Shaping a minibinder against a bacterial peroxiredoxin

The site on this bacterial thioredoxin-dependent peroxiredoxin mixes two kinds of chemistry. Proline, methionine and tyrosine offer greasy surfaces, while nearby lysines and an arginine carry positive charge, so a binder has to cover the first without stranding the second away from water. All structures here are computed, and each outcome is a prediction model's rating of the interface, with nothing measured.

Target sequence: MKKLPNFTLSLIDGSVLKSSAITSKTILFFYPKAMTPGCTVEVNEFQSNLNKFQKLAFTIIGCSKDPIENNIKFAEKYKLKYSLASDLTDVCEKLGIWIEKSMYGKKYFGIDRSTFMIDSKGKLFKQWNKVKVKDHVKEVLEIAKNCP

Starting binder, a helical protein of 93 residues: SEVIIELMLDRLRELLRELANEPNADYMEILIEIVEIIDDFGDDNDDEELAEEIKEVVGEIIEESDDMREALIKIVELVLEVIEEVRRRRRRR

Predicted starting complex, target first:
């Protein structure tokens, strides 16, 4: 069990999520870039299982460093019934998932595809890093059954 | 899966159109997206070695080219061809 660092995310509905104010079970997953193939599959896999997560008392939030407008369009295009958020500051950095990547001798930074399962007390229950989208949501759902 | 393959092909074709038609295209952002598609493809196909081989060819194309736009067009065409060939092999089985 670990305490989350203090951070604030900008949700696509205009509200904010403060990590210190999380009082219900939450899946917070991070994807590299809206509208790309892997991220599209990931958001749709969470959507397809949304009712099962809700029966386990989970809220789902997906996040990237895309501008809010792009995440609004992403959620609208795929008719997501859970919220997306944008990291407009340093949330990914604070979570250790803004990592240096290499491309033919050129360095750039990008989001490590990750999922954070947060329990009803706002504590980190489980974290996935270097997520491969195939079968990931099903694994998250199975572990969610054990989250207090 | 067939869903992610179709999304990859559609996105790669869209990138070709962007490279052809947008004078202000961000070539580094496009390259980063192509590399992420290659990695996602390797994961979906359970073949990380193939993904690394494709990325090596990508690096060779970039190093040998004097024009980043033309290099990116060749790269997108390469990735499209590889993905299509793997899909054809799956459908024949």
């Amino acid at each position: 069990m670990k305490k989350l660092p203090n951070f604030t995310l900008s949700l696509i509905d205009g509200s904010v999520l403060k990590s210190s104010a999380i009082t219900s079970k939450t899946i917070l997953f991070f994807y590299p870039k809206a509208m790309t193939p892997g991220c599209t599959v990931e958001v749709n896999e969470f959507q397809s299982n949304l009712n099962k997560f809700q029966k386990l008392a989970f809220t789902i939030i997906g996040c990237s460093k895309d501008p809010i407008e792009n995440n609004i369009k992403f959620a609208e295009k795929y008719k997501l019934k859970y919220s997306l958020a944008s990291d407009l500051t340093d949330v990914c950095e604070k979570l250790g998932i803004w990592i240096e990547k290499s491309m033919y001798g050129k360095k750039y930074f990008g989001i490590d595809r990750s999922t954070f399962m947060i329990d009803s007390k706002g504590k980190l229950f489980k974290q996935w890093n270097k997520v491969k989208v195939k079968d990931h949501v099903k694994e998250v759902l199975e572990i969610a059954k054990n989250c207090p | 899966s067939e869903v992610i393959i179709e999304l990859m092909l559609d996105r790669l074709r869209e990138l070709l159109r962007e490279l052809a038609n947008e004078p202000n295209a961000d070539y580094m952002e496009i390259l980063i997206e192509i590399v992420e598609i290659i990695d996602d493809f390797g994961d979906d196909n359970d073949d990380e070695e193939l993904a690394e081989e494709i990325k090596e060819v990508v690096g060779e194309i970039i190093e040998e080219s004097d024009d980043m736009r033309e290099a990116l067009i060749k790269i997108v065409e390469l990735v499209l061809e590889v993905i299509e060939e793997v899909r054809r092999r799956r459908r024949r089985r």

The binder's first helix lies against the target's Pro37, its second spans Lys33, Met103 and Lys132, and its third meets Tyr104. Each candidate is made from the best design so far and compared with it.

The first candidate has leucine in place of the binder's Phe41 and scores about the same as the start. Neither side chain steadily touches the target from this spot in the second helix, which may explain the indifference. Phenylalanine stays.

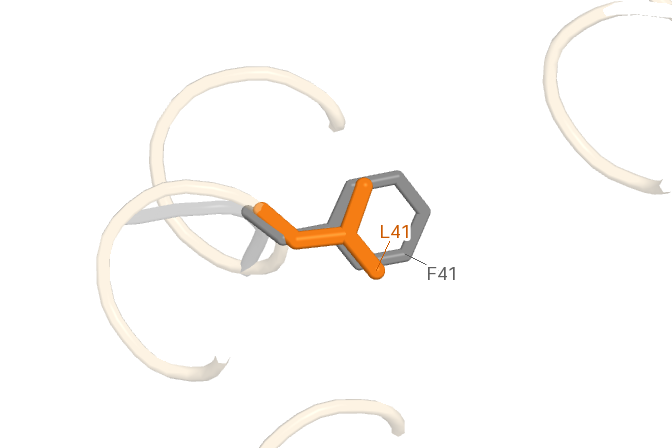
Leucine in place of Phe41, with no target residue near enough to draw; close-ups show old side chains in gray, new ones in orange and target residues in blue. These views use one predicted model apiece and draw its polar contacts as dashes; the text counts only contacts that most of the models share.

Tryptophan in place of Lys55, in the third helix, scores far below the starting design. The lysine rests against the target's Tyr104, whereas with tryptophan the model cannot place the binder with confidence. A bulky, rigid ring may not fit where a flexible chain does. It is dropped.

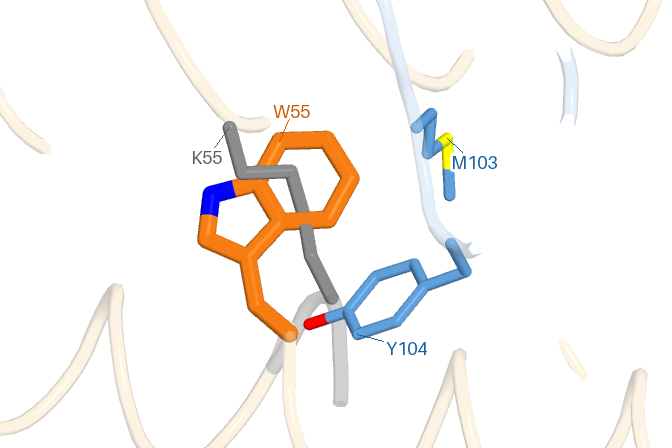
Tryptophan in place of Lys55, with the target's Met103 and Tyr104.

Alanine in place of Leu7 and leucine in place of Ala20, both in the first helix, leave the score essentially level. Position 7 keeps the target's Pro37 but loses Thr40, and position 20 has no steady contact either way. The binder's Ile4 also loses Pro37 while its Leu31 gains Tyr104, so losses and gains may offset. Neither substitution is kept.

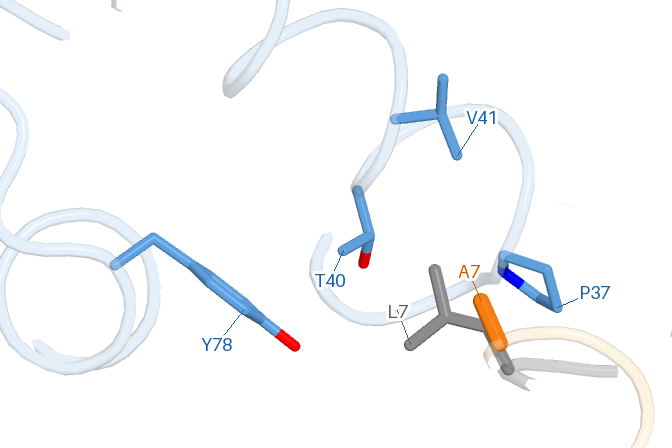
Alanine in place of Leu7, with the target's Pro37, Thr40 and Val41.

Glutamate in place of Asp40, in the second helix, outperforms the starting design in silico. Aspartate only grazes the target's Gly38 and Arg113. One carbon longer, glutamate hydrogen-bonds to the Gly38 backbone and forms a salt bridge with Arg113. That reach may help, as may a new contact between the binder's Leu31 and the target's Tyr104. This becomes the best design so far.

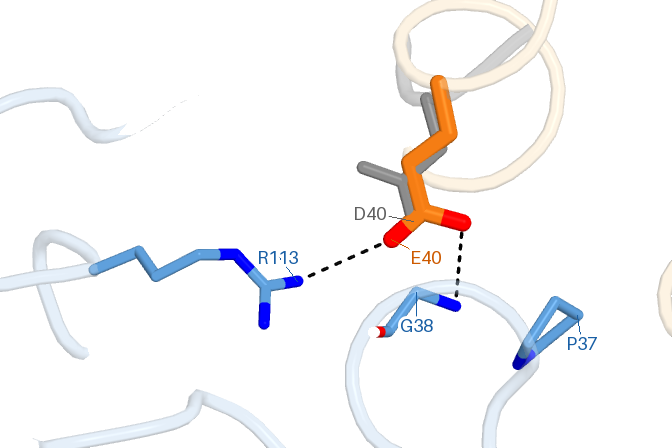
Glutamate in place of Asp40, with the target's Gly38 and Arg113.

With histidine in place of Arg11 and serine in place of Glu53, the binder is far more likely to bind, by the model. Arginine in the first helix touches only the target's Pro37, while histidine covers Thr36 too. Position 53 makes no steady contact before or after. Elsewhere, the binder's Asp44 gains a backbone hydrogen bond to Lys134, and its Glu33 stops touching Thr36. A compact ring may suit this edge of a positively charged site better than arginine, but the credit cannot be divided. Both substitutions carry forward.

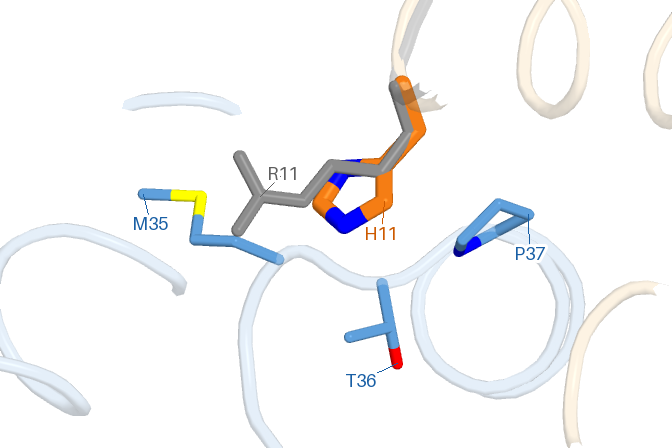
Histidine in place of Arg11, with the target's Thr36 and Pro37.

Asparagine in place of Glu40, with isoleucine in place of Val58, scores on a par with the best design so far. Asparagine gives up the bonds to the target's Gly38 and Arg113, and isoleucine lies on Tyr104 as valine does. The contacts do not explain the tie, which warns against treating that salt bridge as indispensable. Glu40 and Val58 remain.

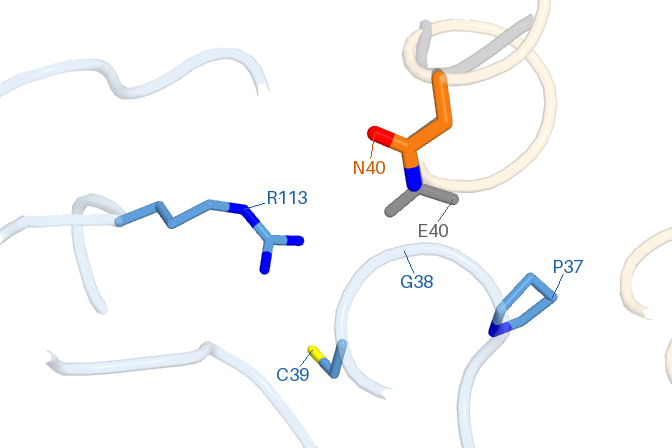
Asparagine in place of Glu40, with the target's Gly38 and Arg113.

Lysine in place of Ile32 and histidine in place of Glu36 underperform by a wide margin in silico. In the middle of the second helix, Ile32 nestles against the target's Met103 and Tyr108, and Glu36 pairs with Lys101. The candidate yields no reliable arrangement of the two proteins. Putting charge on a greasy patch and removing an acid beside a lysine could each be responsible. Both are discarded.

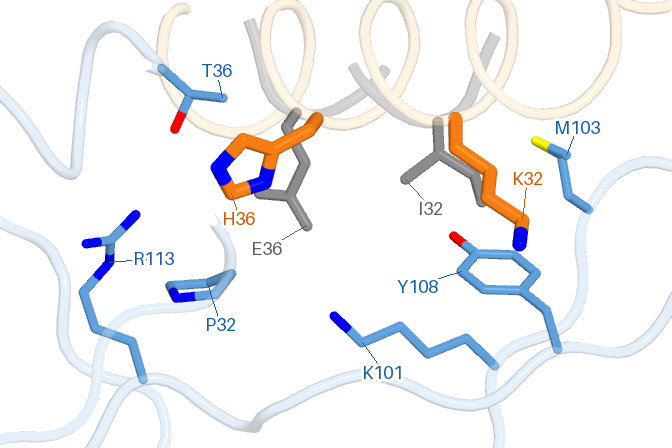
Lysine in place of Ile32 and histidine in place of Glu36, with the target's Lys101, Met103 and Tyr108.

Leucine in place of Ile4 and phenylalanine in place of Met28 score above the best design so far. By now Ile4 touches only the target's Val41, and the differently branched leucine reaches Pro37 as well. Phenylalanine, in the second helix, meets the same Met103, Lys106 and Tyr108 as methionine. Better nonpolar fit at either position could account for the gain, and both are adopted.

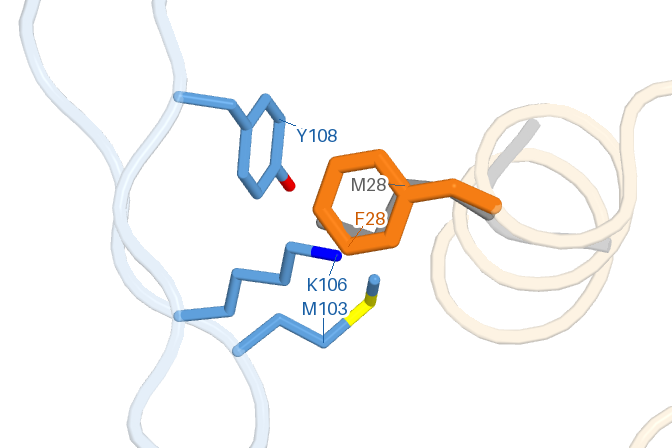
Phenylalanine in place of Met28, with the target's Met103, Lys106 and Tyr108.

Leucine in place of Phe28 makes little difference to the score. It holds the target's Lys106 but loses Met103 and Tyr108, while the binder's Glu29 settles against Lys33. An aromatic ring therefore seems optional here, although Phe28 is retained.

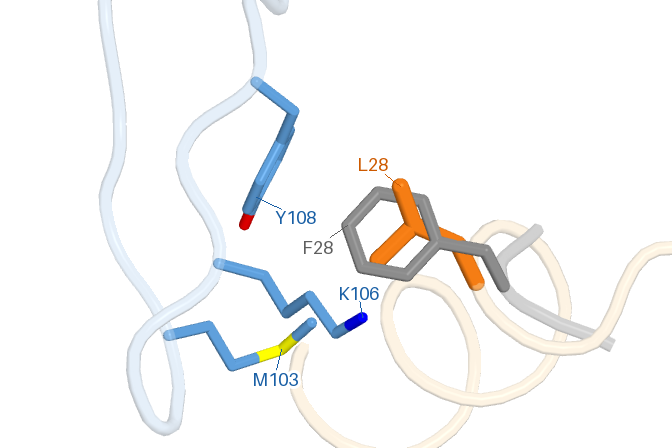
Leucine in place of Phe28, with the target's Met103, Lys106 and Tyr108.

Proline in place of Val3 and leucine in place of Ile62 tie with the best design so far. Position 3 has no steady target contact and lies near the start of a helix, where proline is often tolerated. In the third helix, leucine covers the target's Tyr104 as isoleucine does. Neither is taken up.

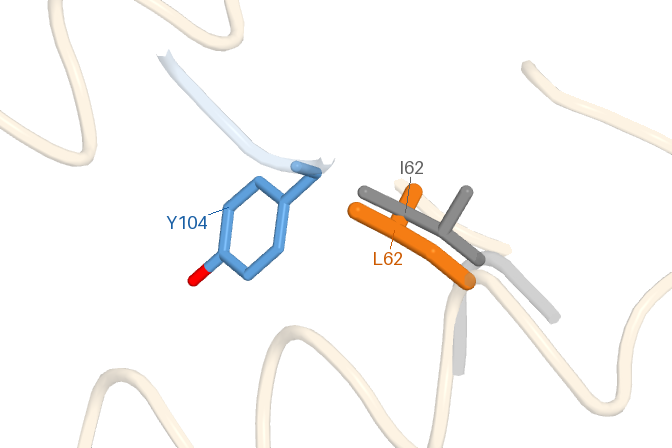
Leucine in place of Ile62, with the target's Tyr104.

Leucine in place of Ile62, now with glycine in place of Glu81, also scores about level. The contact with the target's Tyr104 survives, and position 81, in the fourth helix, stays clear of the target. The two branched side chains look interchangeable at position 62, and the design is left as it is.

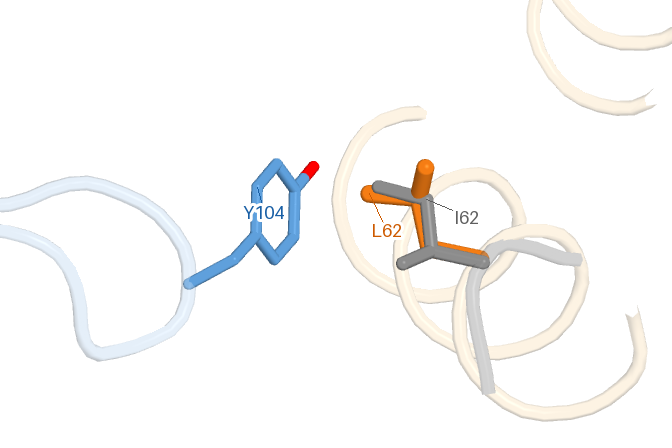
Leucine in place of Ile62, beside the target's Tyr104.

With serine in place of Met8 and asparagine in place of Asp46, the binder is about as likely to bind, by the model. Serine scarcely reaches the target's Pro37, where methionine packs, and the neutral asparagine loses the binder loop's salt bridge to Lys134. Both contacts appear expendable, but nothing is gained and the originals stay.

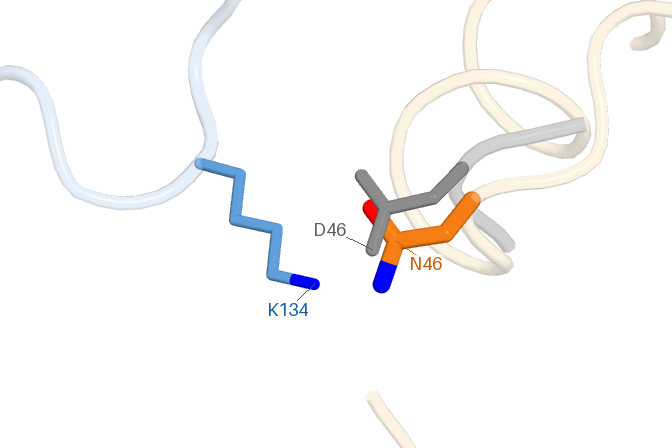
Asparagine in place of Asp46, with the target's Lys134.

Asparagine in place of Glu29 and tyrosine in place of Glu40 score well below the best design so far, a large drop. Asparagine loses the salt bridge to the target's Lys33. Tyrosine lies against Gly38, Arg113 and Val133 and hydrogen-bonds to Arg113, but glutamate's salt bridge and backbone bond are gone. The binder's Glu36 also parts from Lys101. Since the earlier Asn40 candidate holds level, ring bulk or the combined loss of charge pairs is a likelier cause than losing the Arg113 bridge alone. The pair is rejected.

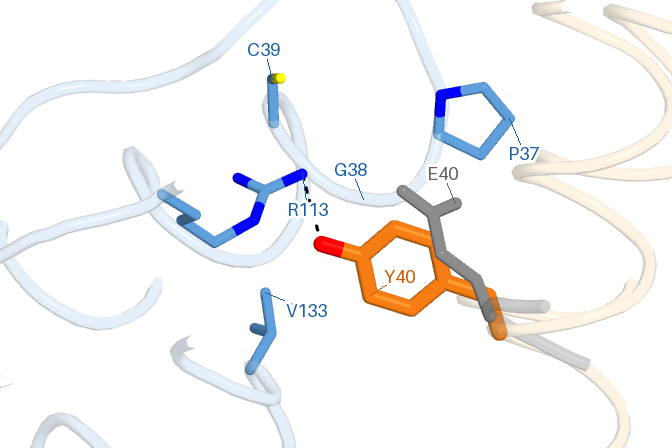
Tyrosine in place of Glu40, with the target's Gly38, Arg113 and Val133.

Alanine in place of Lys55 and methionine in place of Ile62 underperform in silico. Position 55 now uses its backbone to hydrogen-bond to the target's Tyr104, and alanine preserves that bond. Methionine, however, fails to keep isoleucine's hold on the ring. This points toward position 62, though trimming the lysine may also matter. Neither goes forward.

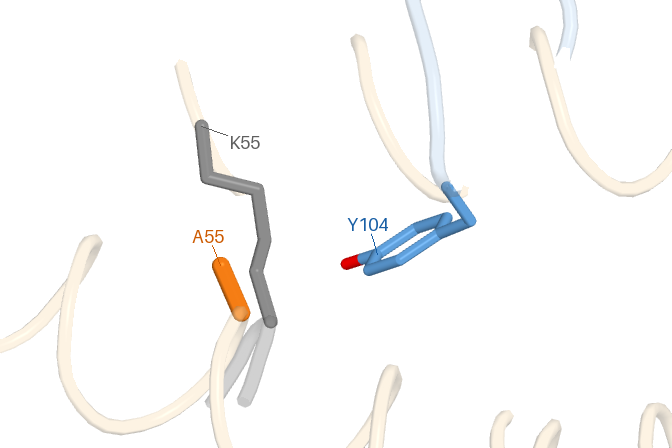
Alanine in place of Lys55, with the target's Tyr104.

Arginine in place of Leu4 and methionine in place of Leu7 make the binder far less likely to bind, by the model. Both positions lose the target's Pro37. Methionine keeps Thr40, and arginine keeps Val41 while reaching Lys134 and forming a salt bridge with Glu45. The binder's Glu36 loses its bridge to Lys101, and its Asp44 the backbone bond to Lys134. The new charge pair seems a poor trade for these losses, and both leucines stay.

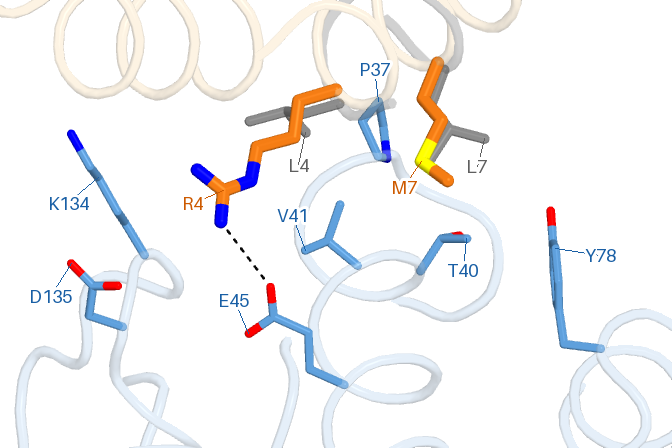
Arginine in place of Leu4 and methionine in place of Leu7, with the target's Pro37, Thr40, Val41, Glu45 and Lys134.

Threonine in place of Ile54 leaves the score about where it is. Although it sits in the third helix, this position makes no steady target contact with either side chain, so the interface probably has little to lose. Ile54 remains.

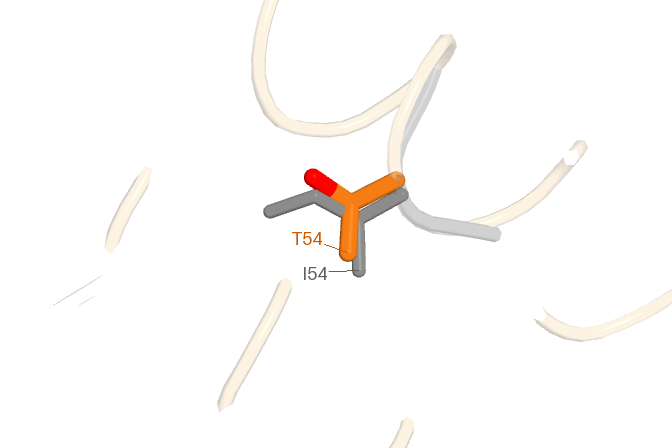
Threonine in place of Ile54, with no target residue near enough to draw.

The best design overall carries five substitutions: Leu4, His11, Phe28, Glu40 and Ser53. It scores far above the start, and its predicted interface is confident.

Final binder: SEVLIELMLDHLRELLRELANEPNADYFEILIEIVEIIDEFGDDNDDEELAESIKEVVGEIIEESDDMREALIKIVELVLEVIEEVRRRRRRR

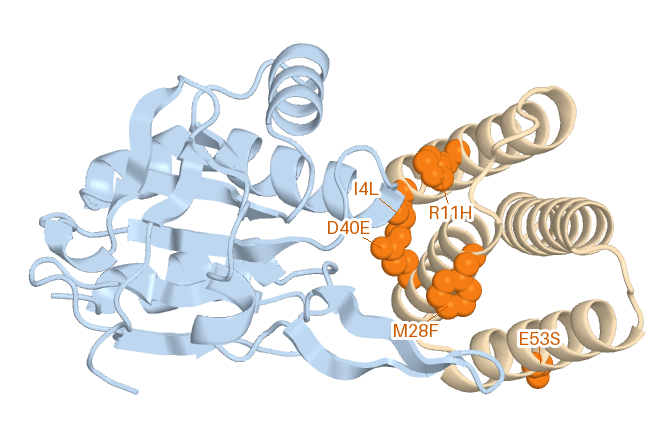
The final complex, with the target in pale blue, the binder in pale orange and side chains that differ from the start as orange spheres.

The predictions favor a binder that covers three nonpolar patches on this target. Around the target's Pro37, the binder offers Leu4, Leu7 and Ile37, with His11 extending to Thr36. Against Met103 it offers Leu31, Ile32, Val35 and Phe28, where leucine also serves. Against Tyr104, branched side chains at binder positions 58 and 62 fare well. Acids complete the interface: the binder's Glu29 and Glu33 face Lys33, Glu36 faces Lys101, Asp43 faces Lys132, and Glu40 reaches Arg113. Glutamate is preferred to aspartate at position 40, though its bridge and that of Asp46 each appear dispensable.

The predictions argue against tryptophan at binder position 55. With less certainty, because these come in pairs, they also disfavor positive charge at positions 4 and 32, tyrosine at 40, methionine at 62, and stripping acids from positions 29 and 36.